# Reshaping a minibinder against a barstar family protein

An arginine on a loop of the target, a barstar family protein from an unclassified Streptomyces, meets both a glutamate and a tyrosine of the starting 90-residue minibinder. Nearby, the binder's third strand pairs with a target strand, and its second helix lies across the target's sheet. All structures and outcomes here are computed rather than measured, so real binding may differ.

Target sequence: MVDRLPVDEVAPESGLLYVARLDGRRMGDRDGVFARFQEELRLPDYFGWNWDALIDCLRDLRWLGAERCLLVVEHAEALLADHPGERAELLETLERLSAGSAGGAGRGRVPLRVVLLAD

Starting binder sequence: FPYVPMRSRGRWEGVDAYVQAEDDDYYLYLQLRNRKTGRIVYFIQRTRRPFTPEELRQIEEFVSELVNDEDIDLEELFLIILRFIDRLRR

Each mutant is built on the running best and compared with it. Substitutions are always in the binder.

## Mutant 1

What happens with Q45->E and F78->W, where the strand glutamine rests against target R21 and the helix phenylalanine against target L17 and V19?

The mutant ranks worse than the start and has no reliably predicted placement on the target. The larger ring may crowd the sheet, or the new charge may be poorly accommodated, but the effects cannot be separated.

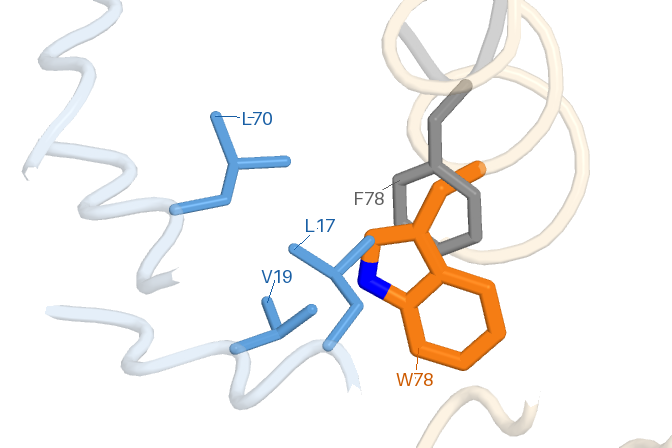
F78->W beside target L17, V19 and L70, with the old side chain gray, the new one orange and target residues blue. Each close-up shows one of several predicted models, with close polar atoms joined by dashes; the description keeps to bonds found in a majority of the models.

## Mutant 2

How do Y27->M and Q45->V fare, replacing a tyrosine hydrogen-bonded to target R42 and the glutamine against target R21?

Predicted affinity falls, and the arrangement of the complex is uncertain. Both substitutions remove a polar group beside a target arginine, so either could be responsible.

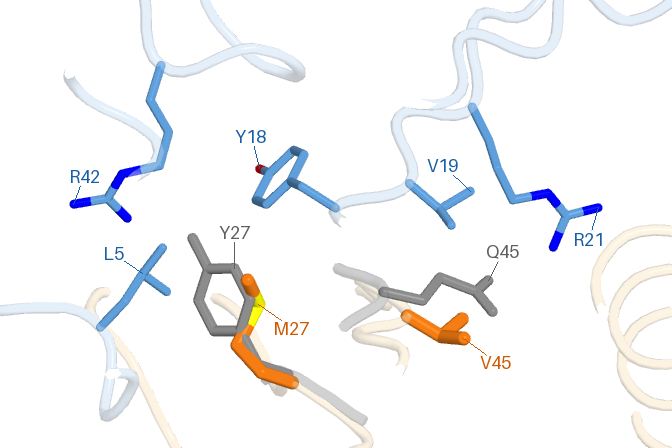
Y27->M and Q45->V laid onto the earlier pose, near target Y18, V19, R21 and R42.

## Mutant 3

What does L82->Q do to a leucine of the second helix that lies against target R21?

The calculation disfavors it and yields no dependable pose. Arginine has a hydrocarbon stem beneath its charged tip, which leucine probably covers better than a polar amide does.

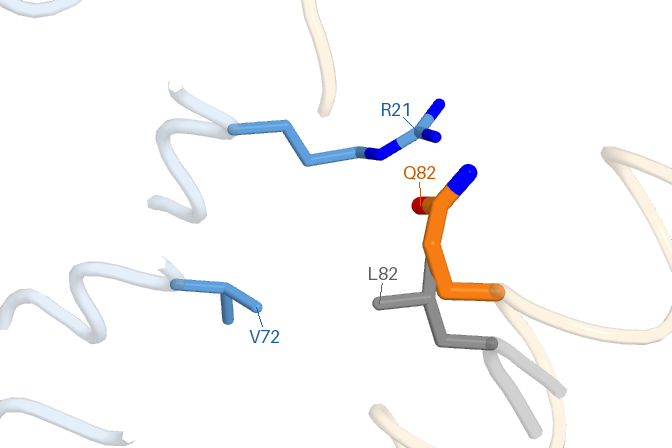
L82->Q beside target R21 and V72.

## Mutant 4

What if that leucine on target R21 changes by L82->Y, together with Y18->N at a first-strand binder position with no lasting target contact?

This pair is inferior by the score, and its contacts cannot be assigned with confidence. Tyrosine may be too bulky at position 82, while asparagine, a poor strand former, may unsettle the binder's own sheet.

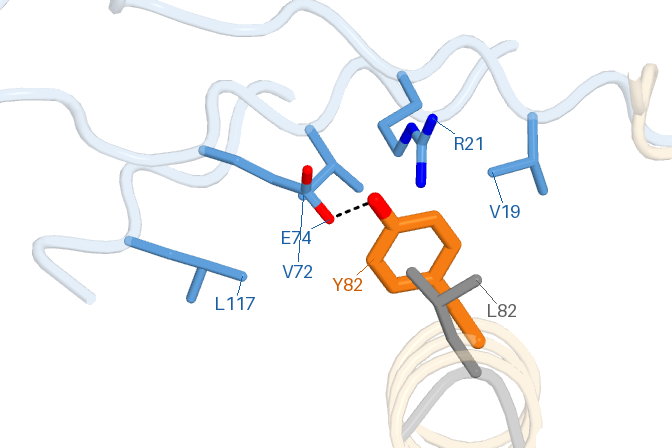
L82->Y among target V19, R21, V72, E74 and L117.

## Mutant 5

What follows from Y29->I and I40->H, when the tyrosine has no regular target partner and the isoleucine touches target S14 and pairs its backbone with target G15?

The design ranks worse, with no trustworthy docking. Histidine might disturb the strand pairing, or losing the tyrosine might alter the binder's internal packing.

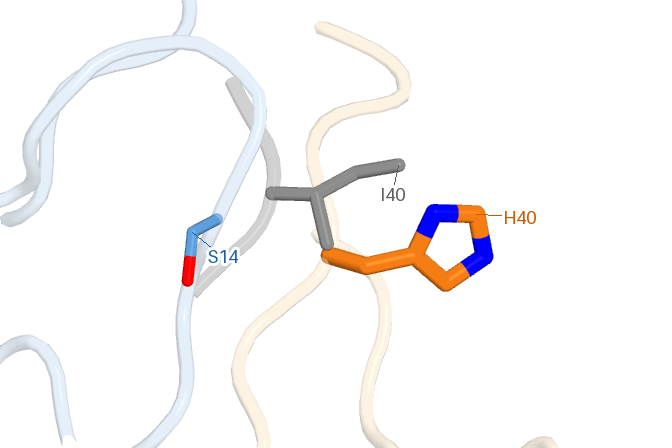
I40->H beside target S14.

## Mutant 6

How does D86->E play out at a helix aspartate that forms a salt bridge with target R21 and sits near the like charge of target E74?

Predicted affinity drops, and the binder's position is unresolved. The charge is unchanged, so the extra reach may misalign the salt bridge or bring the acid closer to target E74.

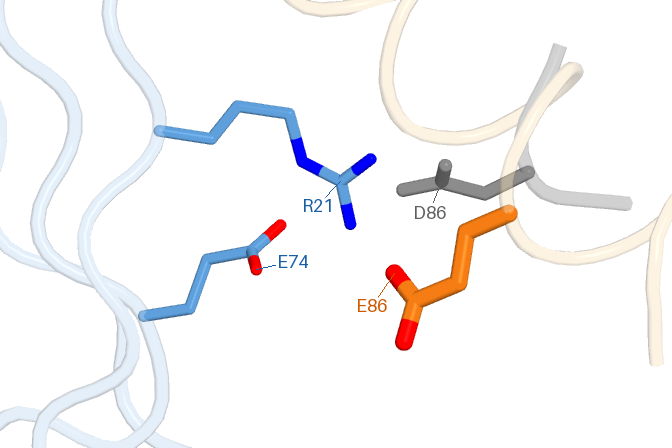
D86->E near target R21 and E74.

## Mutant 7

What comes of Y42->T in the third strand, where tyrosine leans on target L16 and makes backbone hydrogen bonds to target G15 and L17?

The calculation favors it, making this the running best. Threonine keeps the same contacts, while the binder shifts and its I40 leaves target S14. The contacts do not explain the gain, though threonine's preference for strands may steady the pairing.

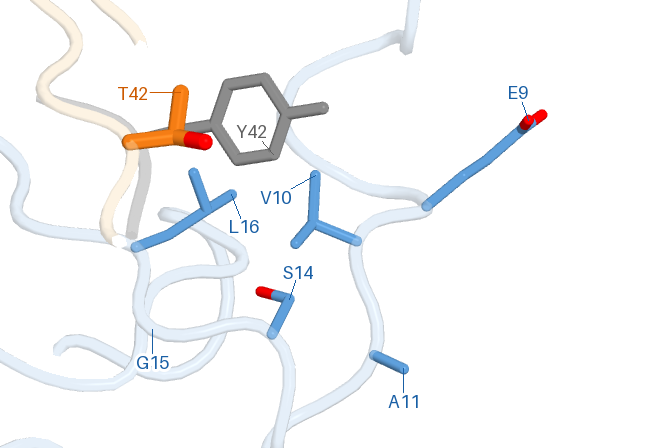
Y42->T near target S14, G15 and L16.

## Mutant 8

What is the effect of V4->L, in a loop without steady target contact, and Q45->H, whose glutamine now only grazes target V19 and R21?

Predicted affinity rises sharply, and both substitutions are carried forward. Binder H45 hydrogen-bonds to the backbone of target V19, while binder L4 still has no steady partner. The pose moves again: binder N34 gains a hydrogen bond to target E13, binder R46 gains one to the backbone of target E39, and binder I44 settles against target L17. Histidine plausibly helps secure the paired strands, although a contribution from the leucine cannot be excluded.

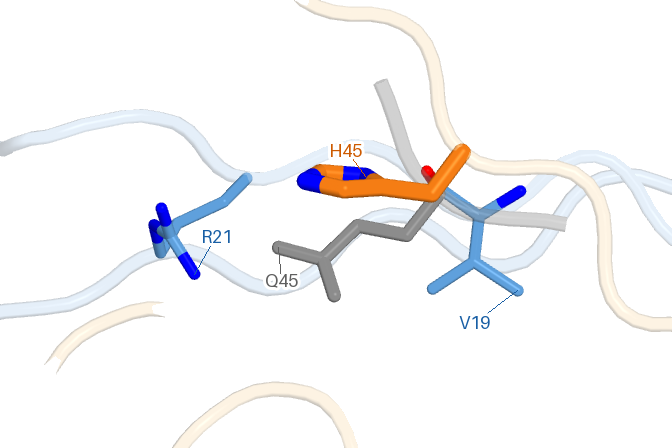
Q45->H beside target V19 and R21.

## Mutant 9

How do Y27->F and I44->K compare, given that the tyrosine hydrogen-bonds to target R42, while the isoleucine touches target L16, L17 and Y18 and pairs its backbone with target L17 and V19?

The mutant is superior by the score and becomes the running best. Binder F27 lies against target Y18 and R42. Binder K44 keeps the backbone pairing and touches target L16 and Y18, though its charge is near target R42.

Binder E22 and D23 gain salt bridges to that arginine, and binder H45 reaches target R21. Some contacts go, including binder R48 with target E39 and binder L82 with target V72. Surrounding target R42 with a ring and acids may outweigh these losses, but neither substitution can be credited alone.

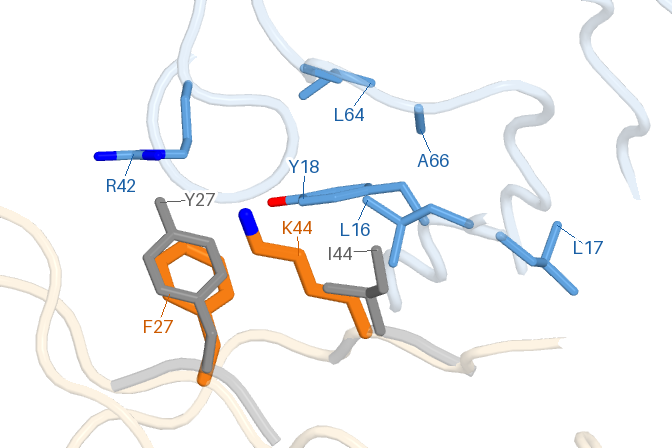
I44->K and Y27->F among target L16, L17, Y18 and R42.

## Mutant 10

What does P2->N do near the binder's amino terminus, where proline makes no sustained target contact?

The ranking is about the same, so the running best stays. Asparagine finds no steady partner either, which probably explains the indifference.

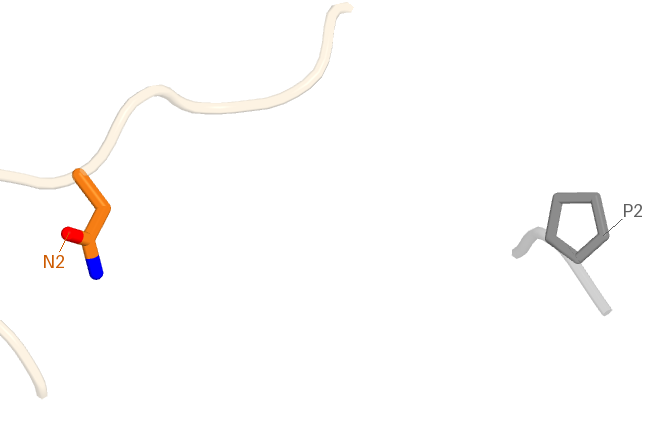
P2->N with the old binder laid onto the new pose and no target residue close enough to draw.

## Mutant 11

What results from F43->L and F78->K, whose rings cover target V19 and L17, respectively?

The calculation strongly disfavors the pair, and no reliable complex emerges. Shrinking one ring to leucine and exchanging the other for a charge probably strips the cover from a hydrophobic patch. Burying lysine would be costly, though its share of the loss is unknown.

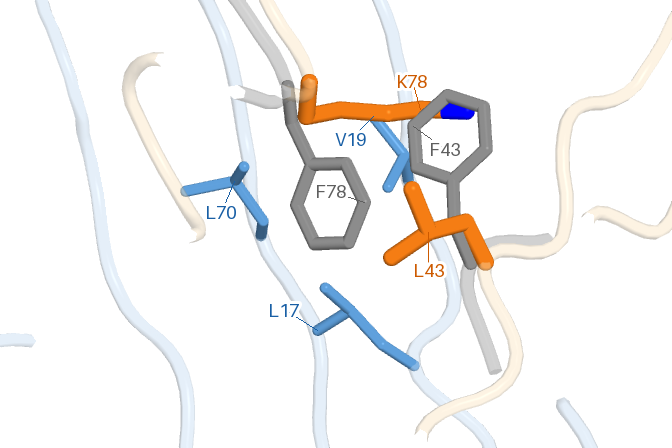
F78->K and F43->L near target L17, V19 and L70.

## Mutant 12

How does F27->W fare where phenylalanine sits against target Y18 and R42?

It ranks worse. Tryptophan touches the same residues, but binder E22 and D25 lose their salt bridges to target R42, while binder R48 gains one to target E39. The larger ring may keep the arginine from its acidic partners.

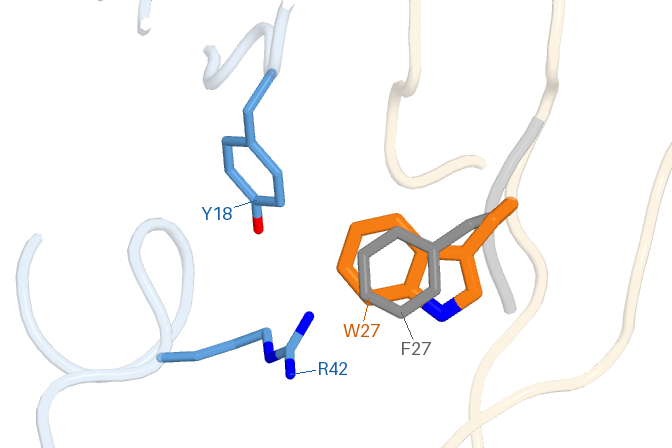
F27->W beside target Y18 and R42.

## Mutant 13

What happens when H45->F replaces the histidine that hydrogen-bonds to the backbone of target V19 and touches target R21?

Predicted affinity falls. Phenylalanine rests on target V19 but cannot make the hydrogen bond. Binder D25 also loses its bridge to target R42, and binder E75 leaves target L70. This lone substitution suggests that histidine's polar ring offers something a plain aromatic ring cannot.

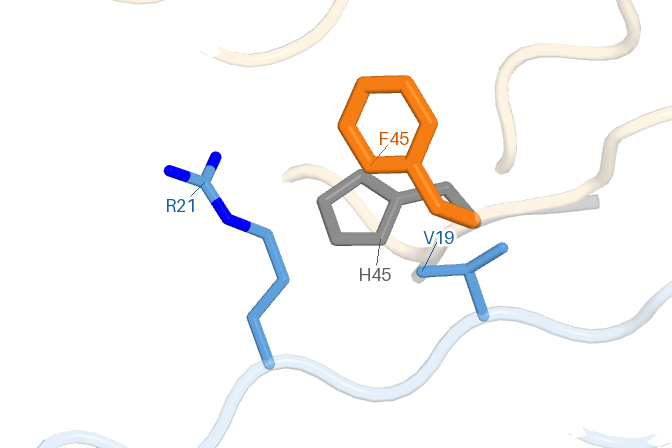
H45->F beside target V19 and R21.

## Mutant 14

What do P2->N and Y3->N do together, at loop positions with no persistent target contact?

Predicted affinity is essentially unchanged, and neither is kept. The asparagines also make no lasting contact, suggesting that this end of the binder contributes little to the interface.

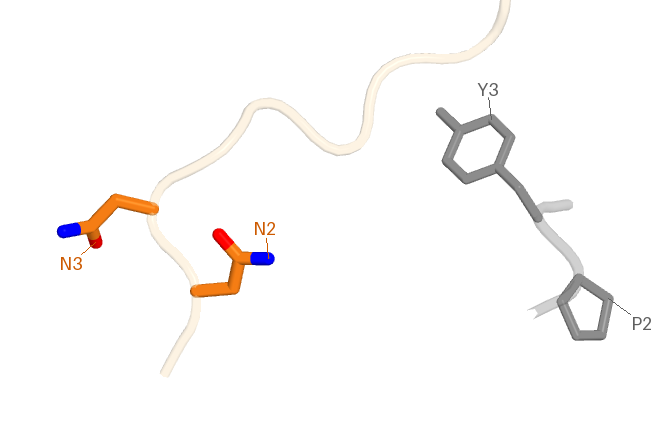
P2->N and Y3->N with the old binder laid onto the new pose and no target residue within drawing range.

## Mutant 15

What follows E22->R and R39->S, when the glutamate bridges to target R42 and the arginine lies on target S14?

The mutant ranks about level with the running best and is not adopted. Binder R22 has no steady partner, and binder S39 only brushes target E13 and S14. Elsewhere, binder K44 hydrogen-bonds to the backbone of target L64 and escapes the charge of target R42, while binder R48 bridges to target E39. These adjustments may offset the lost salt bridge.

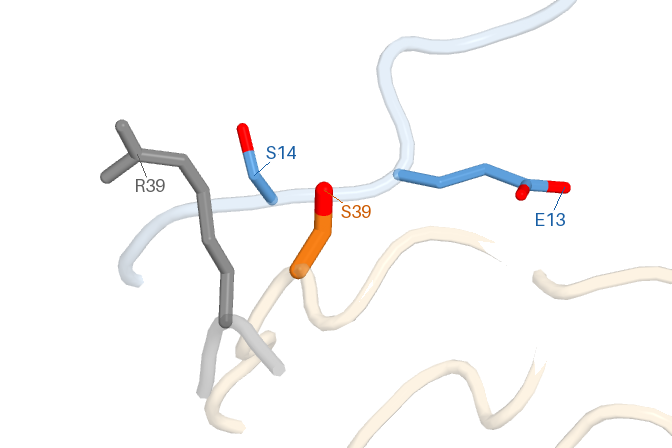
R39->S near target E13 and S14.

## Mutant 16

How does R46->K compare, given that the arginine touches target E39 and E40, hydrogen-bonding to the backbone of the former and forming a salt bridge with the latter?

The calculation has no clear preference, so arginine stays. Lysine retains only the hydrogen bond, while binder Y29 gains contact with target L16. The salt bridge seems dispensable, perhaps because water competes for these charges.

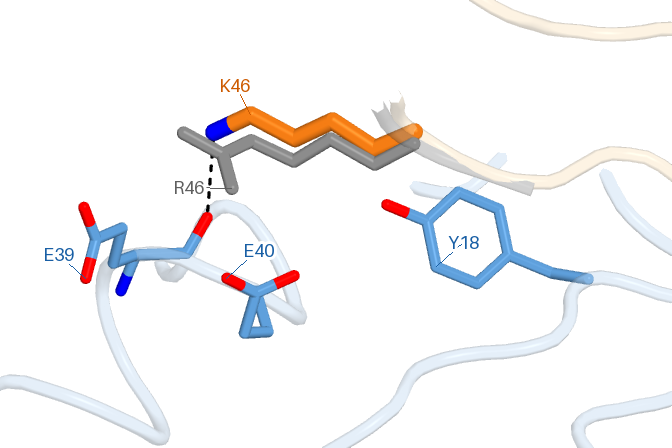
R46->K near target Y18, E39 and E40.

## Mutant 17

What comes of E75->K and D86->M, where the glutamate touches target L70 and V115 and bridges to target R113, and the aspartate bridges to target R21 near target E74?

Predicted affinity hardly moves, and the running best is retained. Binder K75 now touches target D8, and binder M86 lies on target R21. Binder K44 and R48 rearrange as in mutant 15. Those new contacts, with relief of the repulsion from target E74, may balance the missing bridges.

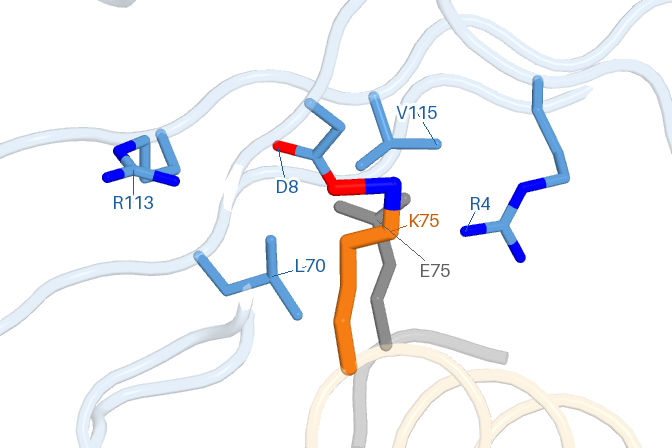
E75->K among target D8, L70, R113 and V115.

## Mutant 18

What is the effect of I40->L, at a residue backbone-paired with target G15, and F43->N, at the ring on target V19?

The pair is inferior by the score. Both contacts persist and binder Y29 reaches target L16, but binder H45 loses its hydrogen bond to the backbone of target V19. Both new residues favor strands less than the old ones, and asparagine offers less hydrophobic cover, so either may loosen the pairing.

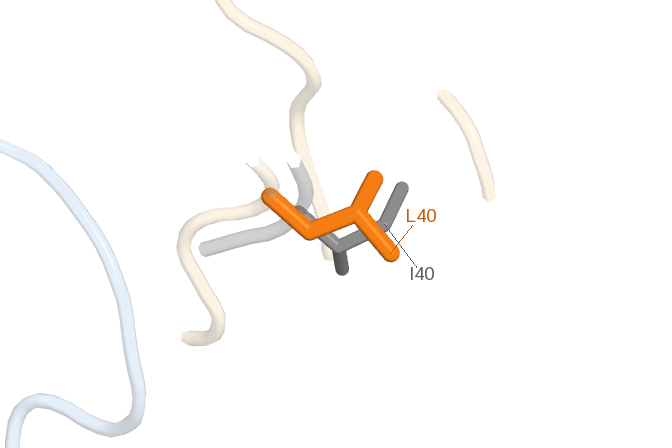
I40->L, with no target residue near enough to be drawn.

## Mutant 19

How do H45->W and D86->F fare, replacing the histidine that meets target R21 and the backbone of target V19, and the aspartate bridged to target R21?

The mutant ranks far worse. Binder W45 touches target V19 without the hydrogen bond, and binder F86 lies against target R21 and E74. Binder F43 slides from target V19 to L17, binder F78 gains target V19 and L70, and binder E22 loses target R42. The missing hydrogen bond echoes mutant 13, and the added bulk may distort neighboring packing.

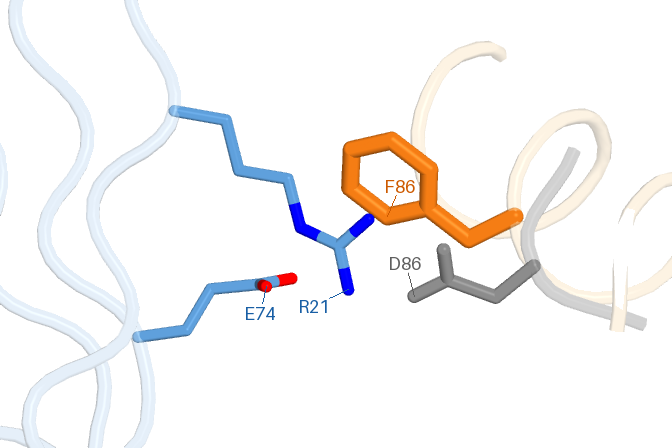
D86->F beside target R21 and E74.

## What the target wants from a binder

The overall best is mutant 9, which carries V4->L, Y27->F, Y42->T, I44->K and Q45->H. It ranks far better than the start, and its interface is predicted with confidence.

Final binder sequence: FPYLPMRSRGRWEGVDAYVQAEDDDYFLYLQLRNRKTGRIVTFKHRTRRPFTPEELRQIEEFVSELVNDEDIDLEELFLIILRFIDRLRR

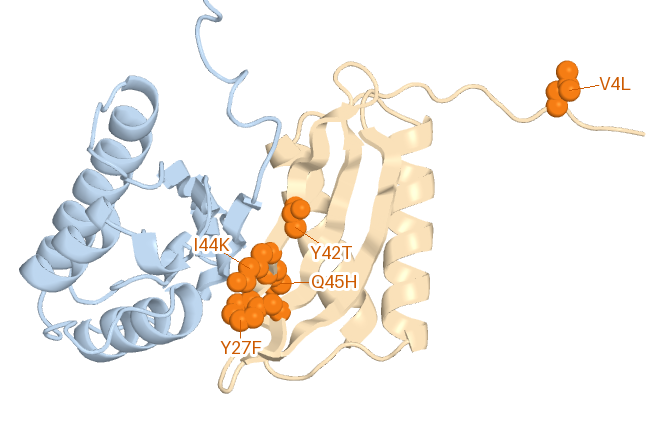
The whole final complex, with the target pale blue, the binder pale orange and side chains that differ from the start as orange spheres.

The predictions favor a binder strand whose positions 40, 42 and 44 pair with the backbone of target G15, L17 and V19. Threonine is preferred to tyrosine at 42, and histidine at 45 adds a side-chain hydrogen bond to the target backbone. Alongside, the favored design keeps hydrophobic cover: binder F43 on target V19, F78 on target L17, L79 on target V72 and L82 on target R21.

Around target R42, the favored arrangement is phenylalanine at binder position 27, introduced together with K44, and acids at 22, 23 and 25. Individual salt bridges appear negotiable, since mutants giving up those at binder 22, 46, 75 or 86 can rank about the same when other contacts form. Binder positions 2 and 3 seem to matter little.

The predictions argue against tryptophan at binder position 27, phenylalanine at 45, glutamine at 82 and, in the starting design, glutamate at 86. With less certainty, because the substitutions come in pairs, they also discourage replacing the phenylalanines at 43 and 78 or placing bulky rings at both 45 and 86.